Q: A tryptophan sits on a helix of an AMED_5909 family protein from Pseudonocardiaceae, with a tyrosine beside it and an arginine one turn away. That protein, possibly a single domain of it, is the target, and the binder is a 113-residue nanobody.

Target sequence: MDERRPAAVWQDVQACQTLMQVHEALARLRPPKGADAARWVTYRRRSAAAYEQIADIDRGHHHEALYWAQRERTQANEIARHGVPKPGGSGAGQS

Starting nanobody: DVQLVESGGGLVQPGGSLRLSCAASESISGIAMMAWYRQGPGEQRELVAVIADTGFTLYADSVKGRFTISRDNAKNMVYLLMSNLRPEDTAVYYCNRDMEGPWGQGTQVTVSS

The predicted pose of the binder on its target:
């Protein structure tokens, strides 16, 4: 029973008017520890889009918002290529 | 995971200052974002300040101009210098990396006359 959760949750991010609000909203949307690569890639790419959008709304933080957008895209692309980095040194996917 | 330990809280009068410290168990030079959060009684944890590995800083409107976040990668420390403290700044303050858990115990700041 979770068909409504993605649309309702991401609407909160799209309503943000400041970069700080975007940071807070994205923290609440963070996938749980152990989520698979597809979940993390989706999160990172949607986060990048949110930072791009806020860059034109919160103009006093335009360049900072674009910095975070690029960072999120870079992380999404790394996960798409290499999978989710594993904590605690499981041996899989290292270096 | 990097372990983070907050310290430096205490009881202070309105208008006073405190410097909070966040000690990391490992190097923080590779951590893109360090942040301070706070949680008042019965409230949700809120983001207070952010510092990027590039040196960019960002503050909540409620603390802008009064708080300063900094990081010392050589000492694996993050700081929050709080000035002109107000009763509404009373909270447990938490340090966190990349907006990820887990959370530490935090350090209590109480602003009261």
């Amino acid at each position: 029973m979770d068909e409504r959760r993605p649309a309702a949750v991401w609407q909160d991010v799209q309503a943000c008017q400041t970069l700080m609000q975007v940071h807070e909203a994205l923290a609440r949307l963070r996938p749980p520890k152990g989520a698979d690569a597809a979940r993390w890639v989706t999160y990172r790419r949607r986060s990048a889009a949110a930072y791009e959008q806020i860059a034109d709304i919160d103009r006093g933080h335009h360049h900072e918002a674009l910095y975070w957008a690029q960072r999120e895209r870079t992380q999404a692309n790394e996960i798409a290529r290499h999978g989710v980095p594993k904590p605690g040194g499981s041996g899989a996917g290292q270096s | 995971d990097v372990q983070l330990v907050e310290s430096g809280g205490g009881l202070v009068q309105p208008g006073g200052s405190l410097r909070l410290s966040c000690a990391a168990s490992e190097s923080i030079s590779g951590i893109a974002m360090m942040a301070w959060y706070r949680q008042g009684p019965g409230e949700q944890r809120e983001l207070v300040a952010v510092i990027a590995d590039t040196g960019f800083t960002l503050y909540a409107d409620s603390v802008k101009g009064r708080f300063t976040i900094s990081r010392d990668n050589a000492k694996n420390m993050v700081y929050l210098l709080m000035s002109n403290l107000r009763p509404e700044d009373t909270a447990v303050y938490y340090c966190n990396r990349d907006m990820e858990g887990p959370w530490g115990q935090g350090t209590q700041v109480t602003v009261s006359s």

What kind of evidence is there?

A: Every structure and every effect on binding here is computed, not measured. Numbering runs sequentially along each chain, with no antibody scheme. The starting nanobody has no reliably placed position on the target.

Q: The first mutant combines L58→P in the nanobody's CDR2 loop with D98→A in CDR3. How does it fare?

A: The pair is expected to hurt. Neither version settles into a trustworthy pose, so there are no contacts to explain the result or divide the blame. The starting sequence remains the current lead.

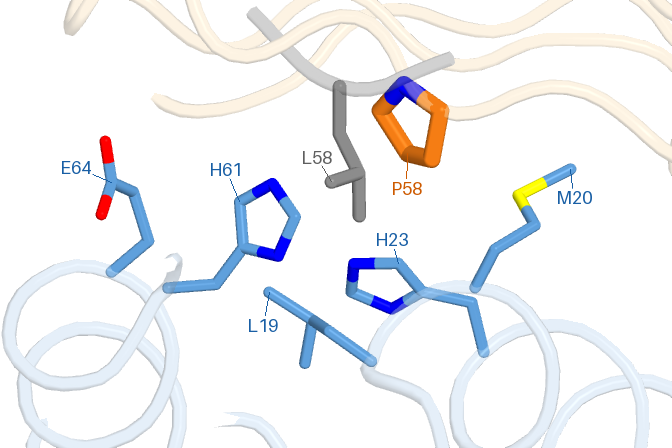
L58→P near target L19, M20, H23, H61 and E64, with the old side chain gray, the new one orange and target residues blue. Only one of the repeated predictions is pictured each time, with dashes for its possible hydrogen bonds; some don't hold up in repeat predictions, and the text doesn't count them.

Q: What about L58→S alone?

A: This substitution is predicted to be helpful. The nanobody now takes up a definite pose, with S58 resting against the target's M20. Serine is much smaller than leucine, which may let CDR2 approach the surface. This mutant becomes the current lead.

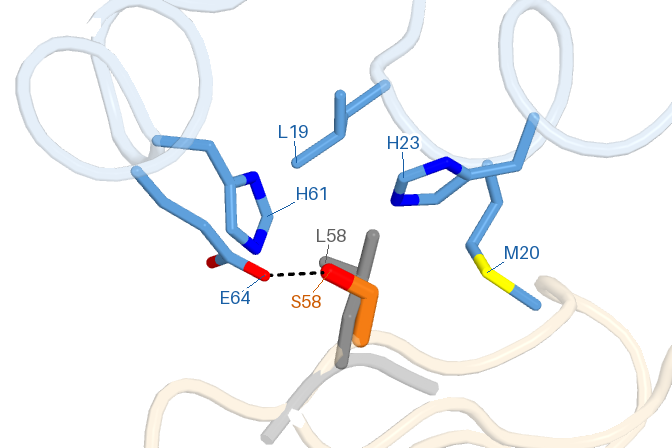
L58→S with target L19, M20, H23, H61 and E64.

Q: And adding A32→E in CDR1 together with F56→I in CDR2?

A: Together they are expected to help, and both are carried forward. A32 lay against target W68 and R71. E32 keeps the R71 contact and hydrogen-bonds to Q75, although it comes near the like-charged E72. I56 covers target E64 and Y67 as the phenylalanine did. Elsewhere, nanobody A52 picks up target Y67, and nanobody K64 meets target H61. Neither substitution can take the credit alone.

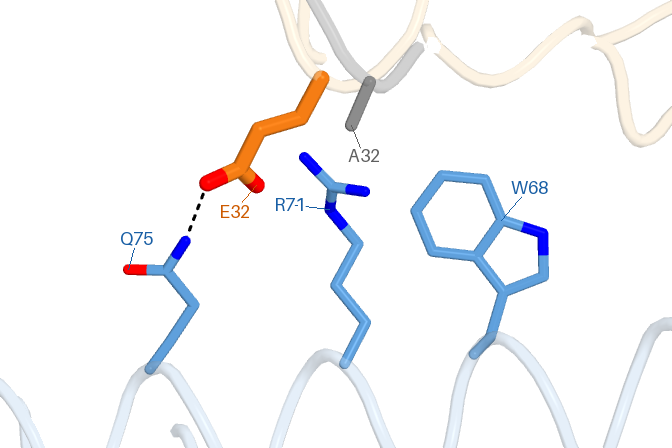
A32→E with target W68, R71 and Q75.

Q: What does A52→M in CDR2 do?

A: It is predicted to be very harmful. In the current lead, A52 nestles against the rings of target Y67 and W68, and with methionine no dependable pose remains. There is probably room for a methyl group here but not for a long side chain. Alanine stays.

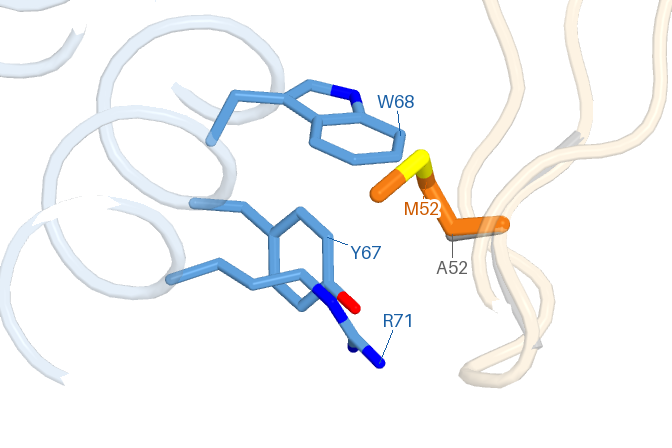
A52→M laid onto the earlier design's pose, with target Y67, W68 and R71.

Q: How about V50→L, also in CDR2?

A: That is expected to hurt badly, so valine stays. V50 contacts target M20 and H23, while leucine keeps H23 and trades M20 for W68. Nanobody Y59 loses its backbone hydrogen bond to target H61, and nanobody K64 loses both H61 and a hydrogen bond to the G60 backbone. The extra length may lever the binder off that target loop.

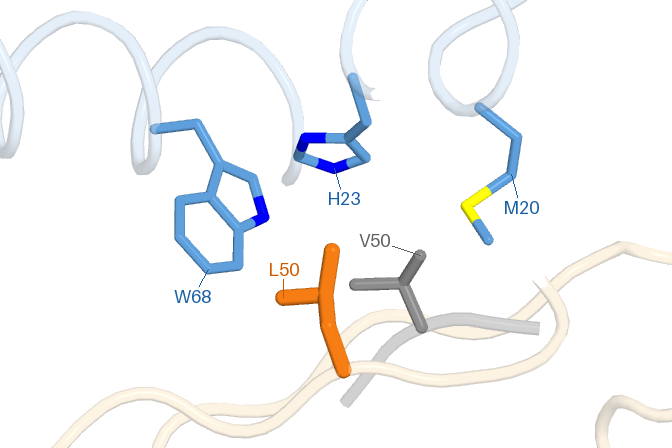
V50→L with target M20, H23 and W68.

Q: Suppose the nanobody takes I56→R?

A: The substitution is predicted to be harmful and is dropped. Arginine lies on target W68 instead of E64 and Y67. Farther away, nanobody L47 loses a backbone hydrogen bond to target E24, and V50 comes off H23. A long, charged side chain seems a poorer fit than a hydrophobic one against the tyrosine.

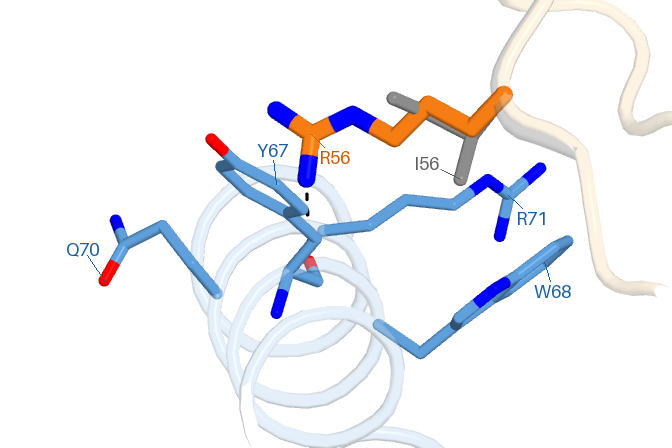
I56→R with target Y67, W68, Q70 and R71, the old binder laid onto the new pose.

Q: What happens when A52→M is paired with S58→I?

A: This mutant is expected to hurt severely, and the current lead stands. A52 sat on target Y67 and W68, and S58 on L19, but the mutant cannot be placed with confidence. A52→M does as much by itself, so the isoleucine's share is unknown.

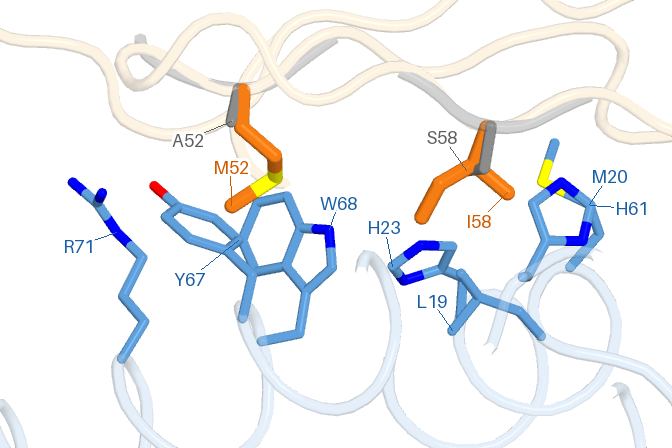
S58→I and A52→M laid onto the earlier design's pose, with target L19, M20, H23, H61, Y67, W68 and R71.

Q: And S58→N on its own?

A: It is predicted to be strongly harmful, so serine remains. Asparagine keeps the contact with target L19 and even adds a hydrogen bond to W68. However, nanobody V50 leaves target M20 and H23, and the Y59 backbone loses its bond to H61. The larger side chain appears to make its own bond at its neighbors' expense.

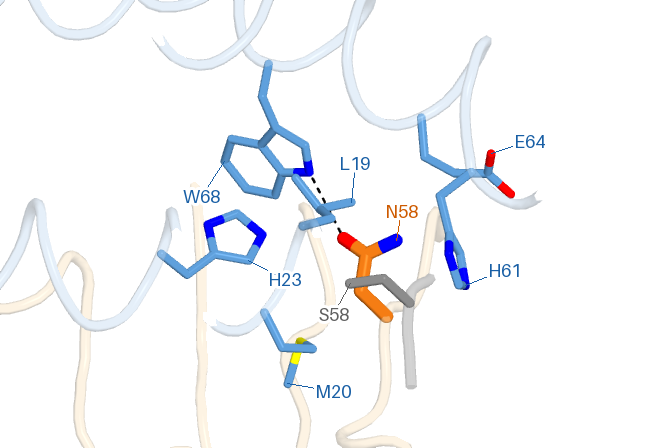
S58→N with target L19, M20, H23, H61, E64 and W68.

Q: How does I56→T compare with the current lead?

A: It is expected to hurt. Threonine still touches target Y67 but no longer E64. The bond from the nanobody's L47 backbone to target E24 also goes, as does the contact of nanobody K64 with target H61. Threonine branches like isoleucine but is shorter and polar, which suggests that this position needs hydrophobic bulk. Isoleucine is kept.

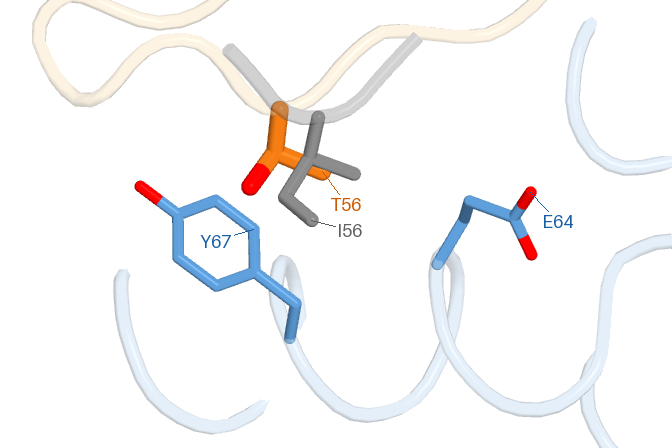
I56→T with target E64 and Y67.

Q: What comes of E32→K with D98→T?

A: The combination is predicted to be very harmful, and neither is adopted. K32 still lies along target R71, but now sets positive charge against positive charge and lacks the hydrogen bond to Q75. Position 98 only grazes the target, at R30 before and A27 after. Repulsion is a plausible cause, though this mutant does not isolate it.

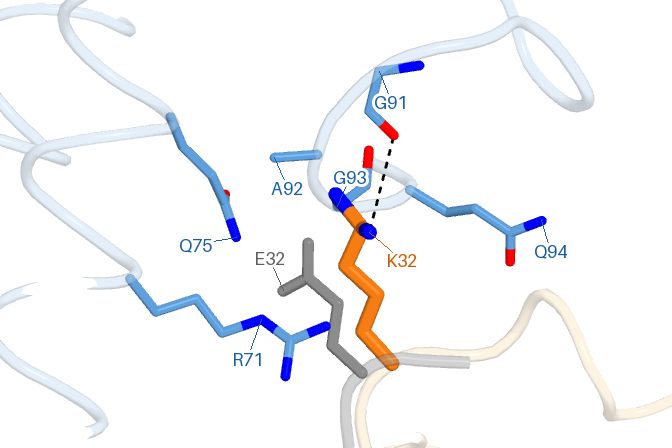
E32→K with target R71, Q75 and G91 through Q94.

Q: And V50→M with E100→Q in CDR3?

A: These are expected to hurt, leaving the current lead unchanged. Like leucine, M50 exchanges target M20 for W68 while keeping H23. E100 had a salt bridge to target R30, which neutral glutamine only brushes. Nanobody E32 takes up R30, and S58 and K64 gain hydrogen bonds. Against that, L47 loses target H23, A52 loses Y67, and Y59 loses its bond to H61. Either substitution could be responsible.

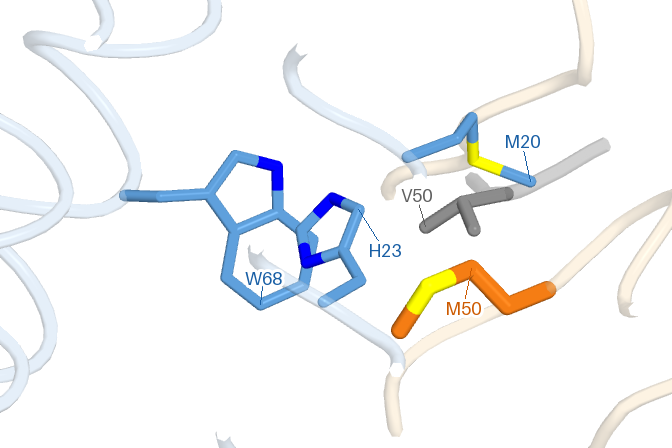
V50→M with target M20, H23 and W68.

Q: What is the effect of T57→A in CDR2?

A: It is predicted to be harmless, with no gain either. Threonine hardly reaches target E64, and alanine only skims H61 and E64, so the side chain seems to contribute little. The current lead keeps T57.

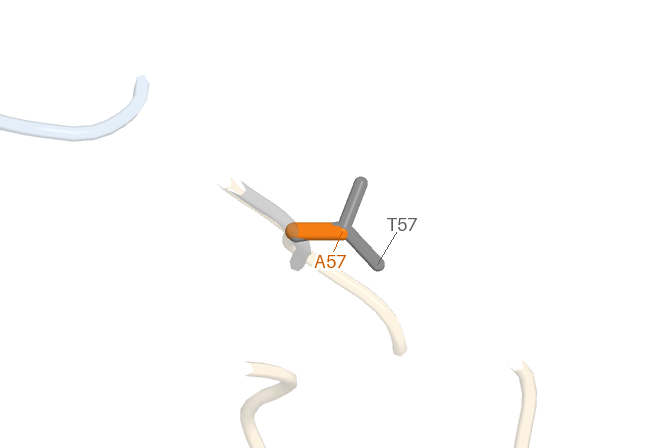
T57→A, with no target residue close enough to be drawn.

Q: What about S58→Y?

A: Tyrosine is expected to hurt greatly and is not kept. Serine fits against target L19, whereas this mutant has no credible pose. Along with the leucine and asparagine results, that points to a space too tight for much more than serine.

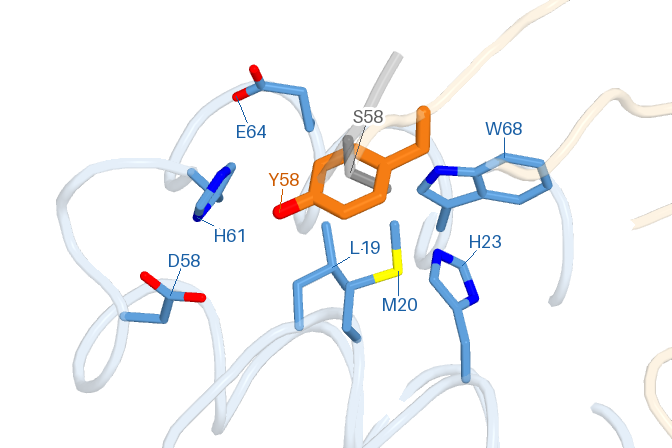
S58→Y with target L19, M20, H23, D58, H61, E64 and W68.

Q: How does E32→Q turn out?

A: It is predicted to be harmful, so glutamate stays. Glutamine preserves the contact with target R71 and the hydrogen bond to Q75, and it removes the like-charge pairing with E72. Nanobody K64 does slip off target H61. Since the two side chains have nearly the same shape, the negative charge probably matters, with attraction to nearby arginines outweighing repulsion from E72.

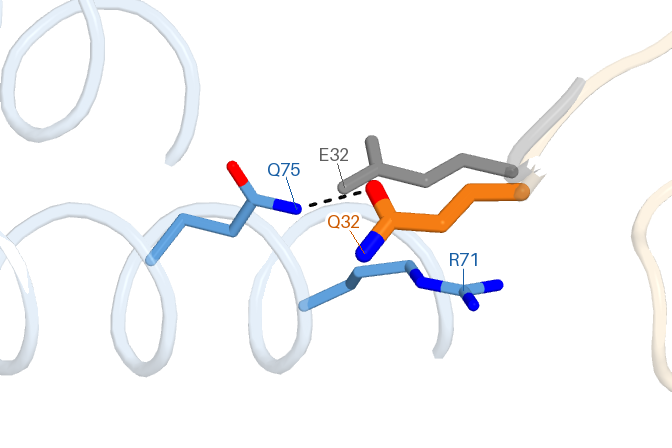
E32→Q with target R71 and Q75.

Q: And T54→D in CDR2?

A: This one is expected to help, and it joins the current lead. T54 touched target Y67 and hydrogen-bonded to it. D54 instead lies against R71 and forms a salt bridge, and the pose shifts. Nanobody E32 gives up target Q75 for a salt bridge to R30, I56 gains W68, and S58 hydrogen-bonds to W68. Nanobody L47 loses target H23 and its backbone bond to E24. The new charge pairs likely more than repay those losses.

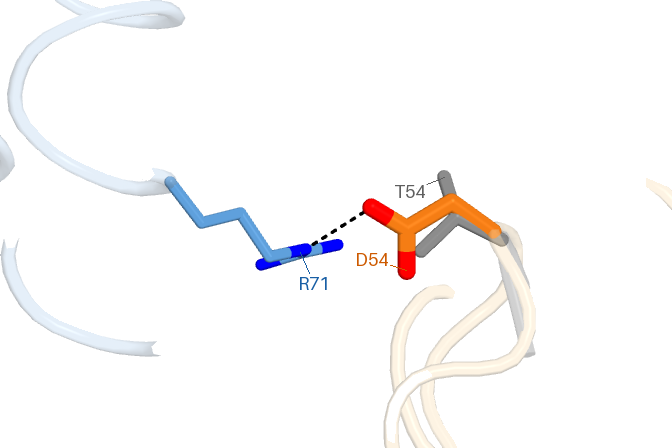
T54→D with target R71, the old binder laid onto the new pose.

Q: What does T57→A do in this new background?

A: Again it is predicted to be harmless. Threonine is just within reach of target W68, and alanine of E64 and W68. Position 57 appears peripheral in both poses, and T57 is retained.

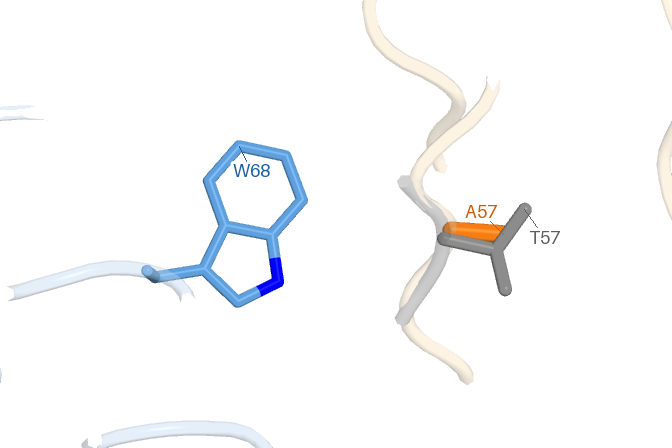
T57→A with target W68.

Q: And Y59→V in CDR2?

A: It is expected to make little difference. Both side chains make only glancing contact with target M20 and H61, so the aromatic ring seems dispensable at the interface. The current lead keeps Y59.

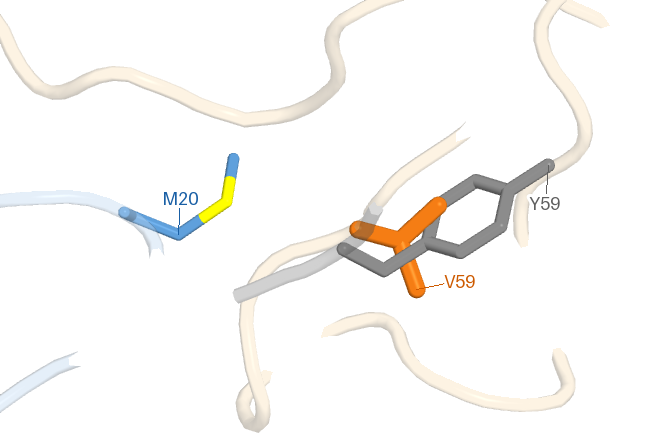
Y59→V with target M20.

Q: Which design comes out best overall?

A: The one carrying A32→E, T54→D, F56→I and L58→S. It is predicted to be far better than the start, although its modelled interface is only moderately confident.

Final nanobody: DVQLVESGGGLVQPGGSLRLSCAASESISGIEMMAWYRQGPGEQRELVAVIADDGITSYADSVKGRFTISRDNAKNMVYLLMSNLRPEDTAVYYCNRDMEGPWGQGTQVTVSS

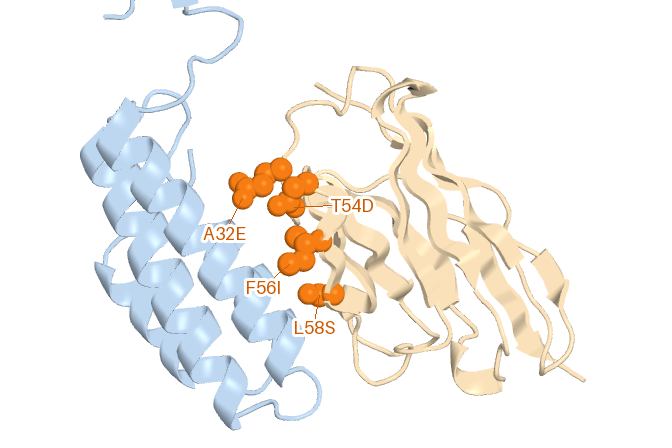
The whole final complex, with the target pale blue, the binder pale orange and side chains that differ from the start as orange spheres.

Q: So what does this target want from a binder?

A: The predictions favor a close fit around target W68, with acidic residues facing the arginines. Nanobody M33, V50, A52 and I56 surround W68, with I56 also covering Y67, while S58 hydrogen-bonds to W68 and H23. Nanobody D53 and D54 pair with target R71, and E32 bridges to R30, R44 and R71.

Other contacts extend the interface but are not probed by any substitution. Nanobody Y37 and L47 meet target E24, L47 also meets M20, and M99 rests on H23 and A27. Nanobody K64 pairs with target E64 and the G60 backbone, while nanobody D61 bonds to target H61 despite the nearby acidic D58.

On the binder, the predictions favor negative charge at 32 and 54, small side chains at 52 and 58, a compact valine at 50 and a hydrophobic residue at 56. Positions 57 and 59 tolerate the smaller residues tried. They argue against added bulk at 50, 52 or 58, a polar or charged side chain at 56, and removing or reversing the charge at 32.